The binder covers a patch of Cytokine-like protein 1 from Ostariophysi made of one helical face and the loops beside it. Tyrosine, leucine and valine side chains offer nonpolar surface there, among charged groups and backbone atoms available for hydrogen bonding.

Target sequence: MLRNTLCFLTLVPLVWGQPYPIPPTCYTKVLTMGKEISQRVVEMKTSHDTRSCTHHMPYLNIDVHNACVMHTMNSYMSMLDGLRQRRCGYSRRVQALRGMIRQLYIIMSQRCHGELVFTVDNCAALERRPMGG

The binder is a nanobody, which starts as: QVQLQESGGGLVQPGGSLRLSCAASGSISRFKAMGWYRQPPGKQREWVATIASNGRTKYADSVKGRFAISRDNAKNTVYLQMNDLKPEDTAVYYCNARVKMDESWGQGTQVTVSS

The two are predicted to dock like this:
């Protein structure tokens, strides 16, 4: 006797509406990168491999609405570059963090023009501890 | 979580006008910014306009001079006045709010401009 073939692949067009994911905006992208950078600064300042070189550095609490953030990112990259004479300066953690800051700086300066609007200008706020403060 | 609800979309002839509204569940005076995005048929969502907490406004080049964003803090509502509408303005329009370091979206309202 013939074997039964596959039950119908019913092309039941799914009349179920799935919520479509909202694609990330440029704003969402810079928020996500900023949160990651802020966390990685905390990790750099506390991790066994890097804390001896970096514990004295300020925090970097990225706030994309703060006009000082562009200047502060540049200053932070310069401080990280100053670690080259120390063992920590060759750490993958330090180099990755510097790369992330540079990438965020480029995205904010060249790609998110009208979507980003600065509403504050407070350099000191960017240097405070980001969580639980 | 902020809830946003758009209204005011519809069918309009080229050269016509519509006013979109976006009502928020929370006080918009505390938001960093609110804005409008749109998704034309078969295209990626694109930015239209932003109004910041300090009152600054910015517009995409394609809508400058034709669209005006405004807000009413007492009504917790942001508006998009759309004048001189063109067929290329046909899209689903989404309201957006930026609260602290987060972002909220409405469900969208359809605008169709057809001759």
């Amino acid at each position: 006797m013939l074997r039964n073939t596959l039950c119908f692949l019913t092309l039941v067009p799914l009349v179920w509406g799935q919520p479509y994911p909202i694609p990330p905006t440029c704003y969402t992208k810079v928020l996500t990168m900023g949160k990651e950078i802020s966390q990685r600064v905390v990790e750099m300042k506390t991790s066994h491999d890097t804390r001896s070189c970096t514990h004295h550095m300020p925090y970097l609490n990225i706030d994309v609405h703060n006009a000082c953030v562009m200047h502060t990112m540049n200053s932070y990259m310069s401080m990280l570059d100053g670690l080259r004479q120390r063992r920590c300066g060759y750490s993958r953690r330090v180099q990755a963090l510097r790369g992330m800051i540079r990438q965020l700086y480029i995205i904010m300066s060249q790609r998110c023009h009208g979507e980003l609007v600065f509403t504050v200008d407070n350099c000191a706020a960017l240097e405070r501890r980001p969580m639980g403060g | 979580q902020v809830q946003l609800q758009e209204s005011g979309g519809g069918l309009v002839q080229p050269g016509g006008s519509l006013r979109l509204s976006c009502a928020a569940s929370g006080s918009i005076s505390r938001f960093k910014a609110m804005g409008w995005y749109r998704q034309p048929p078969g295209k990626q969502r694109e930015w239209v306009a932003t109004i910041a907490s300090n009152g600054r406004t910015k517009y995409a080049d394609s809508v400058k001079g034709r669209f005006a964003i405004s807000r009413d803090n007492a009504k917790n509502t942001v508006y998009l006045q759309m004048n001189d509408l063109k067929p290329e303005d046909t899209a689903v329009y989404y309201c957006n709010a930026r609260v602290k370091m987060d972002e909220s979206w409405g469900q969208g309202t359809q605008v169709t401009v057809s001759s």

Every structure and outcome here is a prediction, and none rests on a binding measurement. Residues are numbered sequentially along each chain, not by an antibody scheme. Each mutant is made from the incumbent, the best design so far, and swaps are always in the binder.

Problem: K100, in the binder's CDR3 loop, only grazes target Y27 and H65. What does K100->R do?

Solution: The score is essentially unchanged, and the starting design remains the incumbent. R100 just brushes target H65. Exchanging one long, positive side chain for another probably matters little with so little contact.

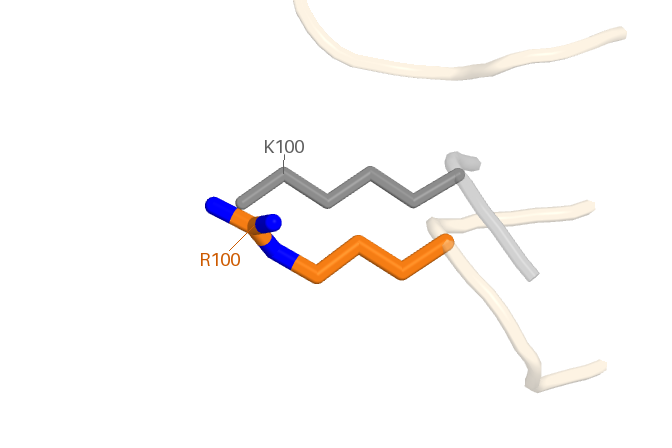
K100->R, with the old side chain gray and the new one orange; target residues, blue in close-ups, are too distant to be drawn here. Dashes in these pictures mark polar contacts in a single prediction; the text follows the consensus of the predictions, so the two can differ.

Problem: D102 in CDR3 lies at the edge of contact with target Y27 and L31. How does D102->S fare?

Solution: It scores about level with the incumbent and is dropped. S102 has the same faint contacts, suggesting that the negative charge is dispensable in this design.

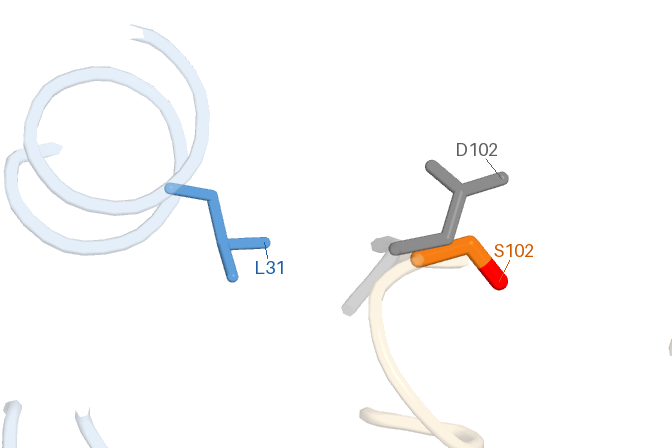
D102->S beside target L31.

Problem: S53 in CDR2 scarcely reaches target T119. What follows from S53->R?

Solution: The score hardly moves, so S53 stays. R53 still only skims target T119, although binder R45 gains packing on target T25. The added length and charge seem to find no partner.

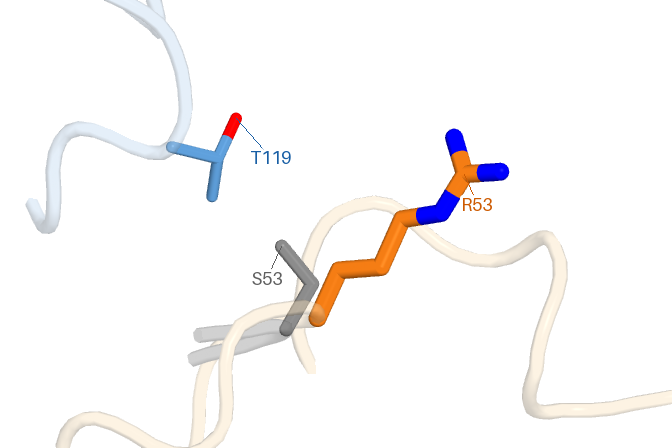
S53->R beside target T119.

Problem: S53->K is combined with D102->S. The old residues lightly touch the target, S53 at T119 and D102 at Y27 and L31. How does the pair compare?

Solution: This mutant roughly ties with the incumbent, and neither swap is kept. Both new residues remain marginal to the interface. Hydrogen bonds from binder Y37 to target E115 and from the binder's M101 backbone to target K35 disappear, with no evident net cost.

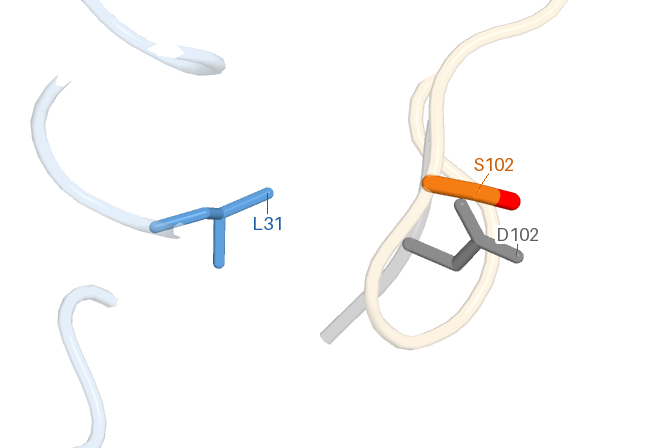
D102->S, one swap of the pair, with target L31.

Problem: A52 in CDR2 rests against target V117. What is the effect of A52->V?

Solution: By the score there is little difference, and alanine stays. V52 also rests on target V117, while binder T50 loses its contact there and binder E103 loses a hydrogen bond to target T25. The larger side chain may simply redistribute the packing.

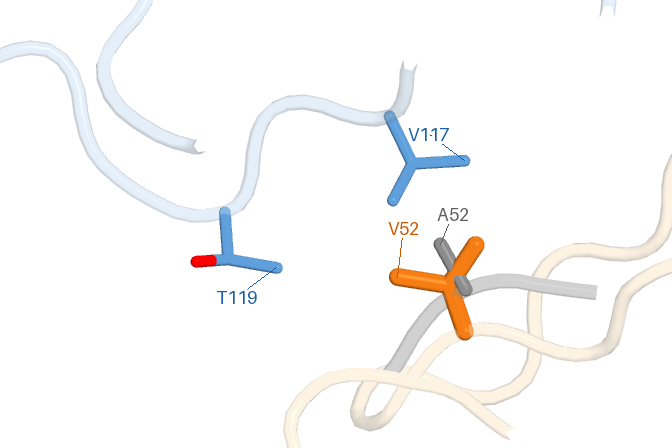
A52->V with target V117 and T119.

Problem: T50 in CDR2 also sits against target V117. How does T50->F turn out?

Solution: The mutant is superior by the score and becomes the incumbent. F50 keeps the contact with target V117, binder A33 joins it there, and binder K58 gains a hydrogen bond to the backbone of target G114. Binder A52 loses its packing on target V117, and binder E103 its hydrogen bond to target T25. The ring has no new partner, so the benefit may come from how its neighbours settle in this particular design.

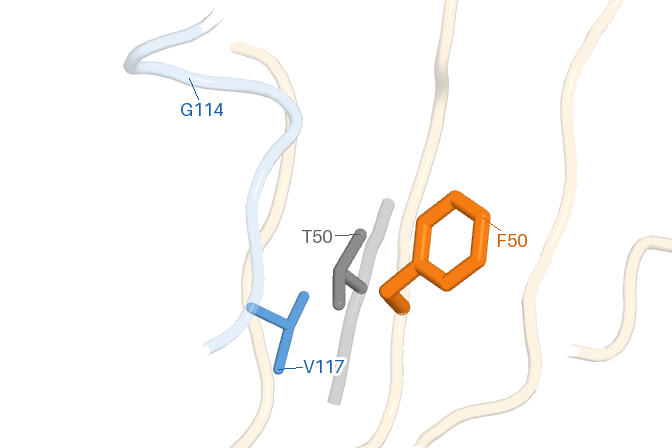
T50->F with target G114 and V117.

Problem: In CDR3, R98 lies against target Y27 and hydrogen-bonds to the backbone of target E115. M101 contacts target L31, G34, K35, D63 and V64, and its backbone hydrogen-bonds to that K35. What happens with R98->G and M101->Y together?

Solution: By the score the double mutant is superior, and both swaps are carried forward. The binder shifts on the target. G98 only grazes target Y27, while Y101 lies against target G34 and K35 and hydrogen-bonds to target S38. Binder K32 gains packing and a salt bridge with target D63, and binder F50 reaches target Y27. Packing of binder A33 on target V117 and binder E103 on target Y27 is lost.

A helix glycine such as target G34 leaves a flat spot that may suit a ring, and removing the arginine may let the binder settle differently. Neither swap can be credited alone.

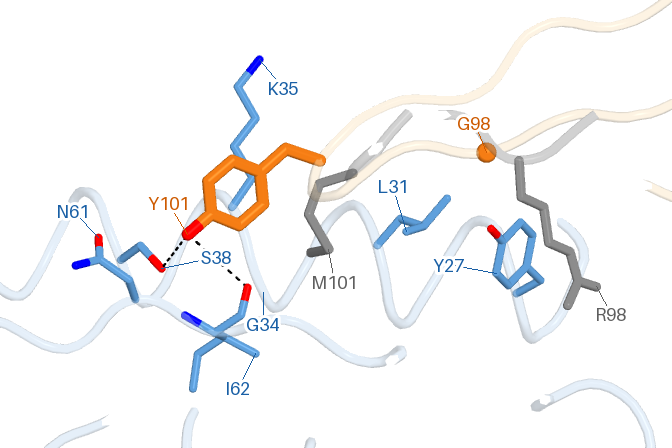
M101->Y and R98->G with target Y27, L31, G34, K35, S38, N61 and I62.

Problem: K32 in CDR1 contacts target D63 and H65, forming a salt bridge with the former. F50 lies against target Y27, E115 and V117. What comes of K32->L with F50->N?

Solution: The two designs score about the same, so the incumbent stands. L32 retains only target H65. N50 contacts target V117 and hydrogen-bonds to the backbone of target E115. Binder Y101 gains packing on target I62, while binder R56 loses a salt bridge with target D121. The new contacts may offset the lost ones, but the swaps' separate effects are unknown.

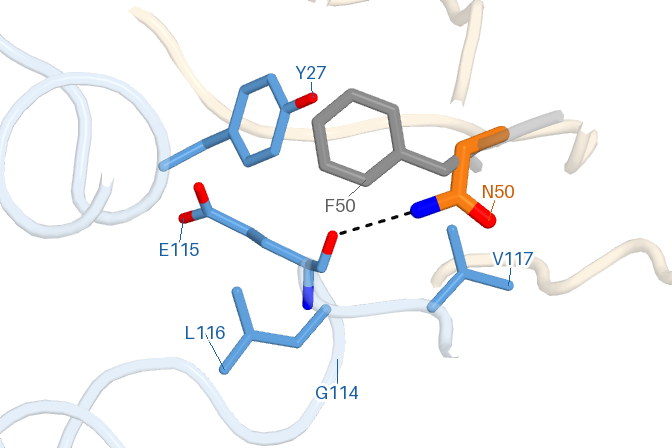
F50->N with target Y27, G114, E115, L116 and V117.

Problem: D102 now makes only a glancing contact with target L31. Where does D102->P leave the design?

Solution: It is far inferior by the score and is discarded. No reliable placement on the target is predicted, so new contacts cannot be read. Proline restricts the backbone and removes its amide hydrogen, which may disrupt the shape of CDR3 in a way that serine, tolerated earlier, does not.

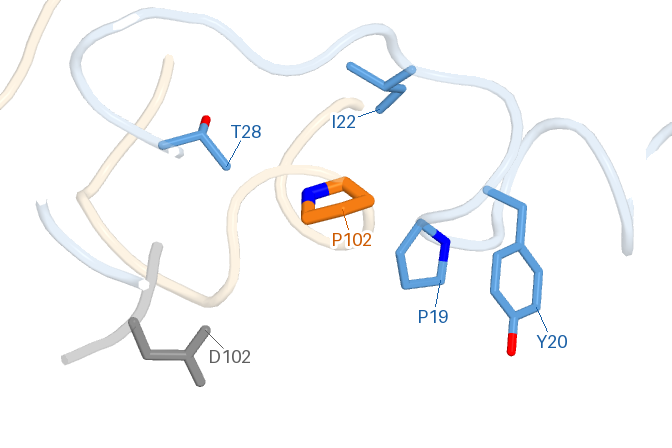
D102->P, laid onto the earlier design's pose, with target P19, Y20, I22 and T28.

Problem: Y101 covers target G34 and K35 and hydrogen-bonds to target S38. What does Y101->S bring?

Solution: The score marks this mutant as inferior, and tyrosine stays. S101 contacts only target K35. Binder K32 loses packing on target D63 and binder K100 on target N61, and a new salt bridge from binder D102 to target K35 does not make up the difference. Serine has a hydroxyl too, but probably lacks the reach and surface to span this stretch of helix.

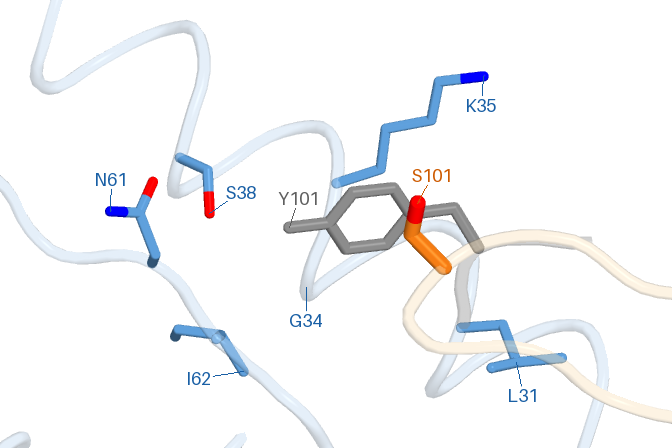
Y101->S with target L31, G34, K35, S38, N61 and I62.

Problem: V99 in CDR3 brushes target L31 and H65. How does V99->T compare?

Solution: No real change shows in the score, and the swap is not kept. T99, similar in shape, makes the same light contacts. Binder D102 gains a salt bridge with target K35 without apparent benefit.

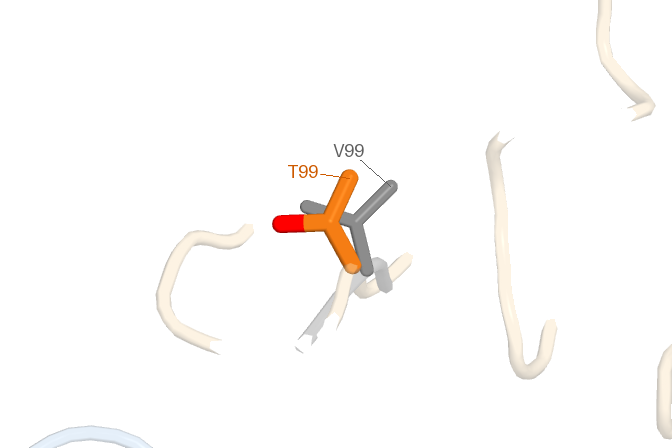
V99->T, with no target residue near enough to be drawn.

Problem: F50 is in contact with target Y27, E115 and V117. What results from F50->T, which restores the starting residue?

Solution: Threonine proves superior by the score, giving a new incumbent that retains G98 and Y101. T50 rests only on target V117, and packing of binder K32 on target D63 and binder Y37 on target E115 is lost. These contacts do not explain the gain. Since phenylalanine is favored before the CDR3 swaps, the preference here seems to depend on the rest of the interface.

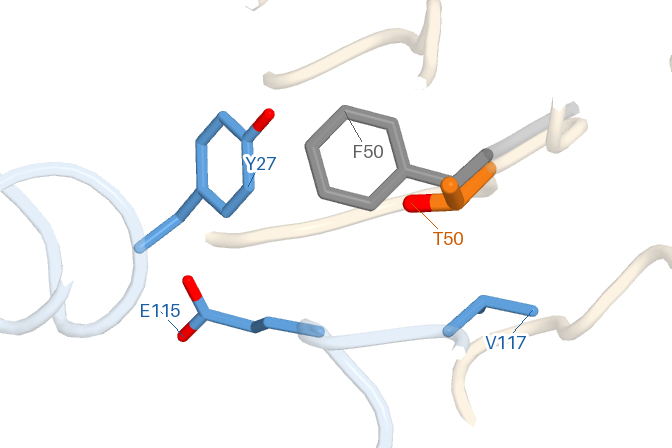
F50->T with target Y27, E115 and V117.

Problem: D102 still only skims target L31. What is the outcome of D102->G?

Solution: This mutant is inferior by the score, so aspartate remains. G102 keeps the faint contact, binder K32 regains packing on target D63, and binder R56 loses its salt bridge with target D121. Glycine may loosen the loop. Taken with serine and proline, it suggests that backbone behaviour matters more here than charge.

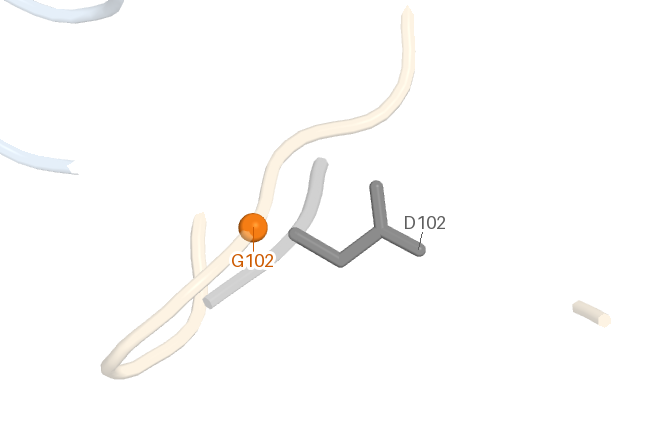
D102->G, with no target residue within drawing distance.

Problem: N96, at the base of CDR3, is just within reach of target Y27. How does N96->H fare?

Solution: By the score it is inferior, and the incumbent holds. H96 does press against target Y27, and binder Y37 and R45 gain packing on target E115 and I22, respectively. However, binder K100 loses target N61 and binder Y101 loses target G34. Extra bulk at the loop's base may pull its tip out of position.

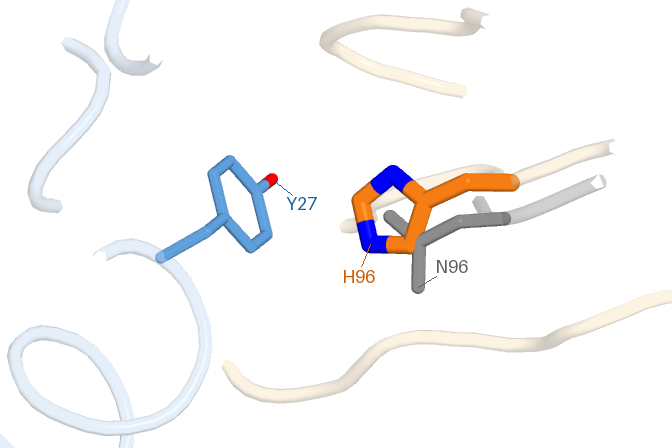
N96->H beside target Y27.

Problem: A52 sits on target V117 in the incumbent. What does A52->L do?

Solution: Leucine comes out inferior by the score and is not adopted. L52 spreads over target V117, F118 and T119, while binder Y37 gains packing on target E115 and binder K58 on target G114. The added contacts do not account for the decline. With valine neutral in an earlier design, the position may tolerate only modest bulk.

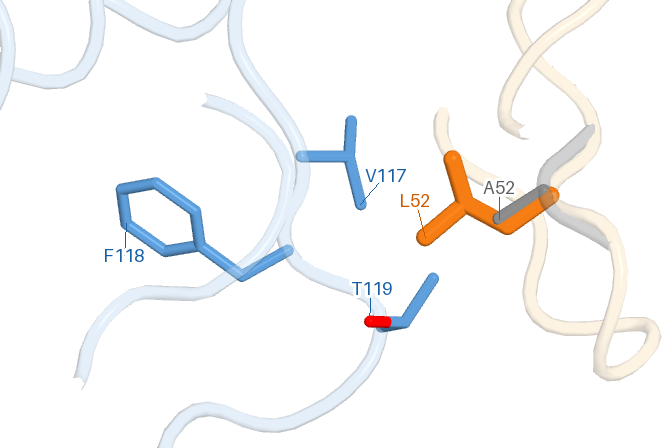
A52->L with target V117, F118 and T119, the old binder laid onto the new pose.

The best design overall carries R98->G and M101->Y, with position 50 back at threonine. It is far superior to the start by the score, and its interface is predicted with confidence.

Final sequence: QVQLQESGGGLVQPGGSLRLSCAASGSISRFKAMGWYRQPPGKQREWVATIASNGRTKYADSVKGRFAISRDNAKNTVYLQMNDLKPEDTAVYYCNAGVKYDESWGQGTQVTVSS

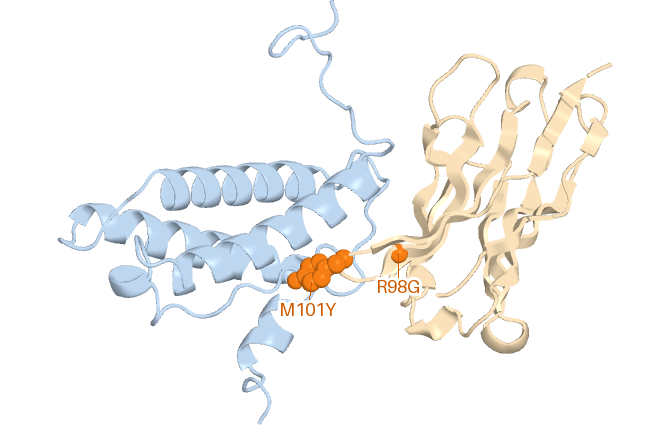
The whole final complex, with the target pale blue, the binder pale orange and the side chains changed by R98->G and M101->Y as orange spheres.

On the target's helix, the predictions favor a tyrosine at binder position 101, lying over target G34 and K35 and hydrogen-bonding to target S38 and the backbone of target I62. It is paired with glycine at binder position 98, whose own contribution is untested. Nearby, binder E103 hydrogen-bonds to target T28, K32 supplies a positive partner for target D63, and K100 lies against target N61 and D63.

Around target V117, the predictions favor small side chains at binder positions 50 and 52 once that CDR3 is in place. The binder's polar N54 and R56 hydrogen-bond to the adjoining target backbone, and R56 pairs with target D121. The framework aromatics Y37, W47 and W105, never swapped, cover target T25, G114 and E115.

The predictions disfavor proline above all, and also glycine, at binder position 102, along with serine at 101, histidine at 96 and leucine at 52. Extra contacts alone are a poor guide to predicted binding: this target appears to favor side chains that fit while leaving CDR3 seated on the helix.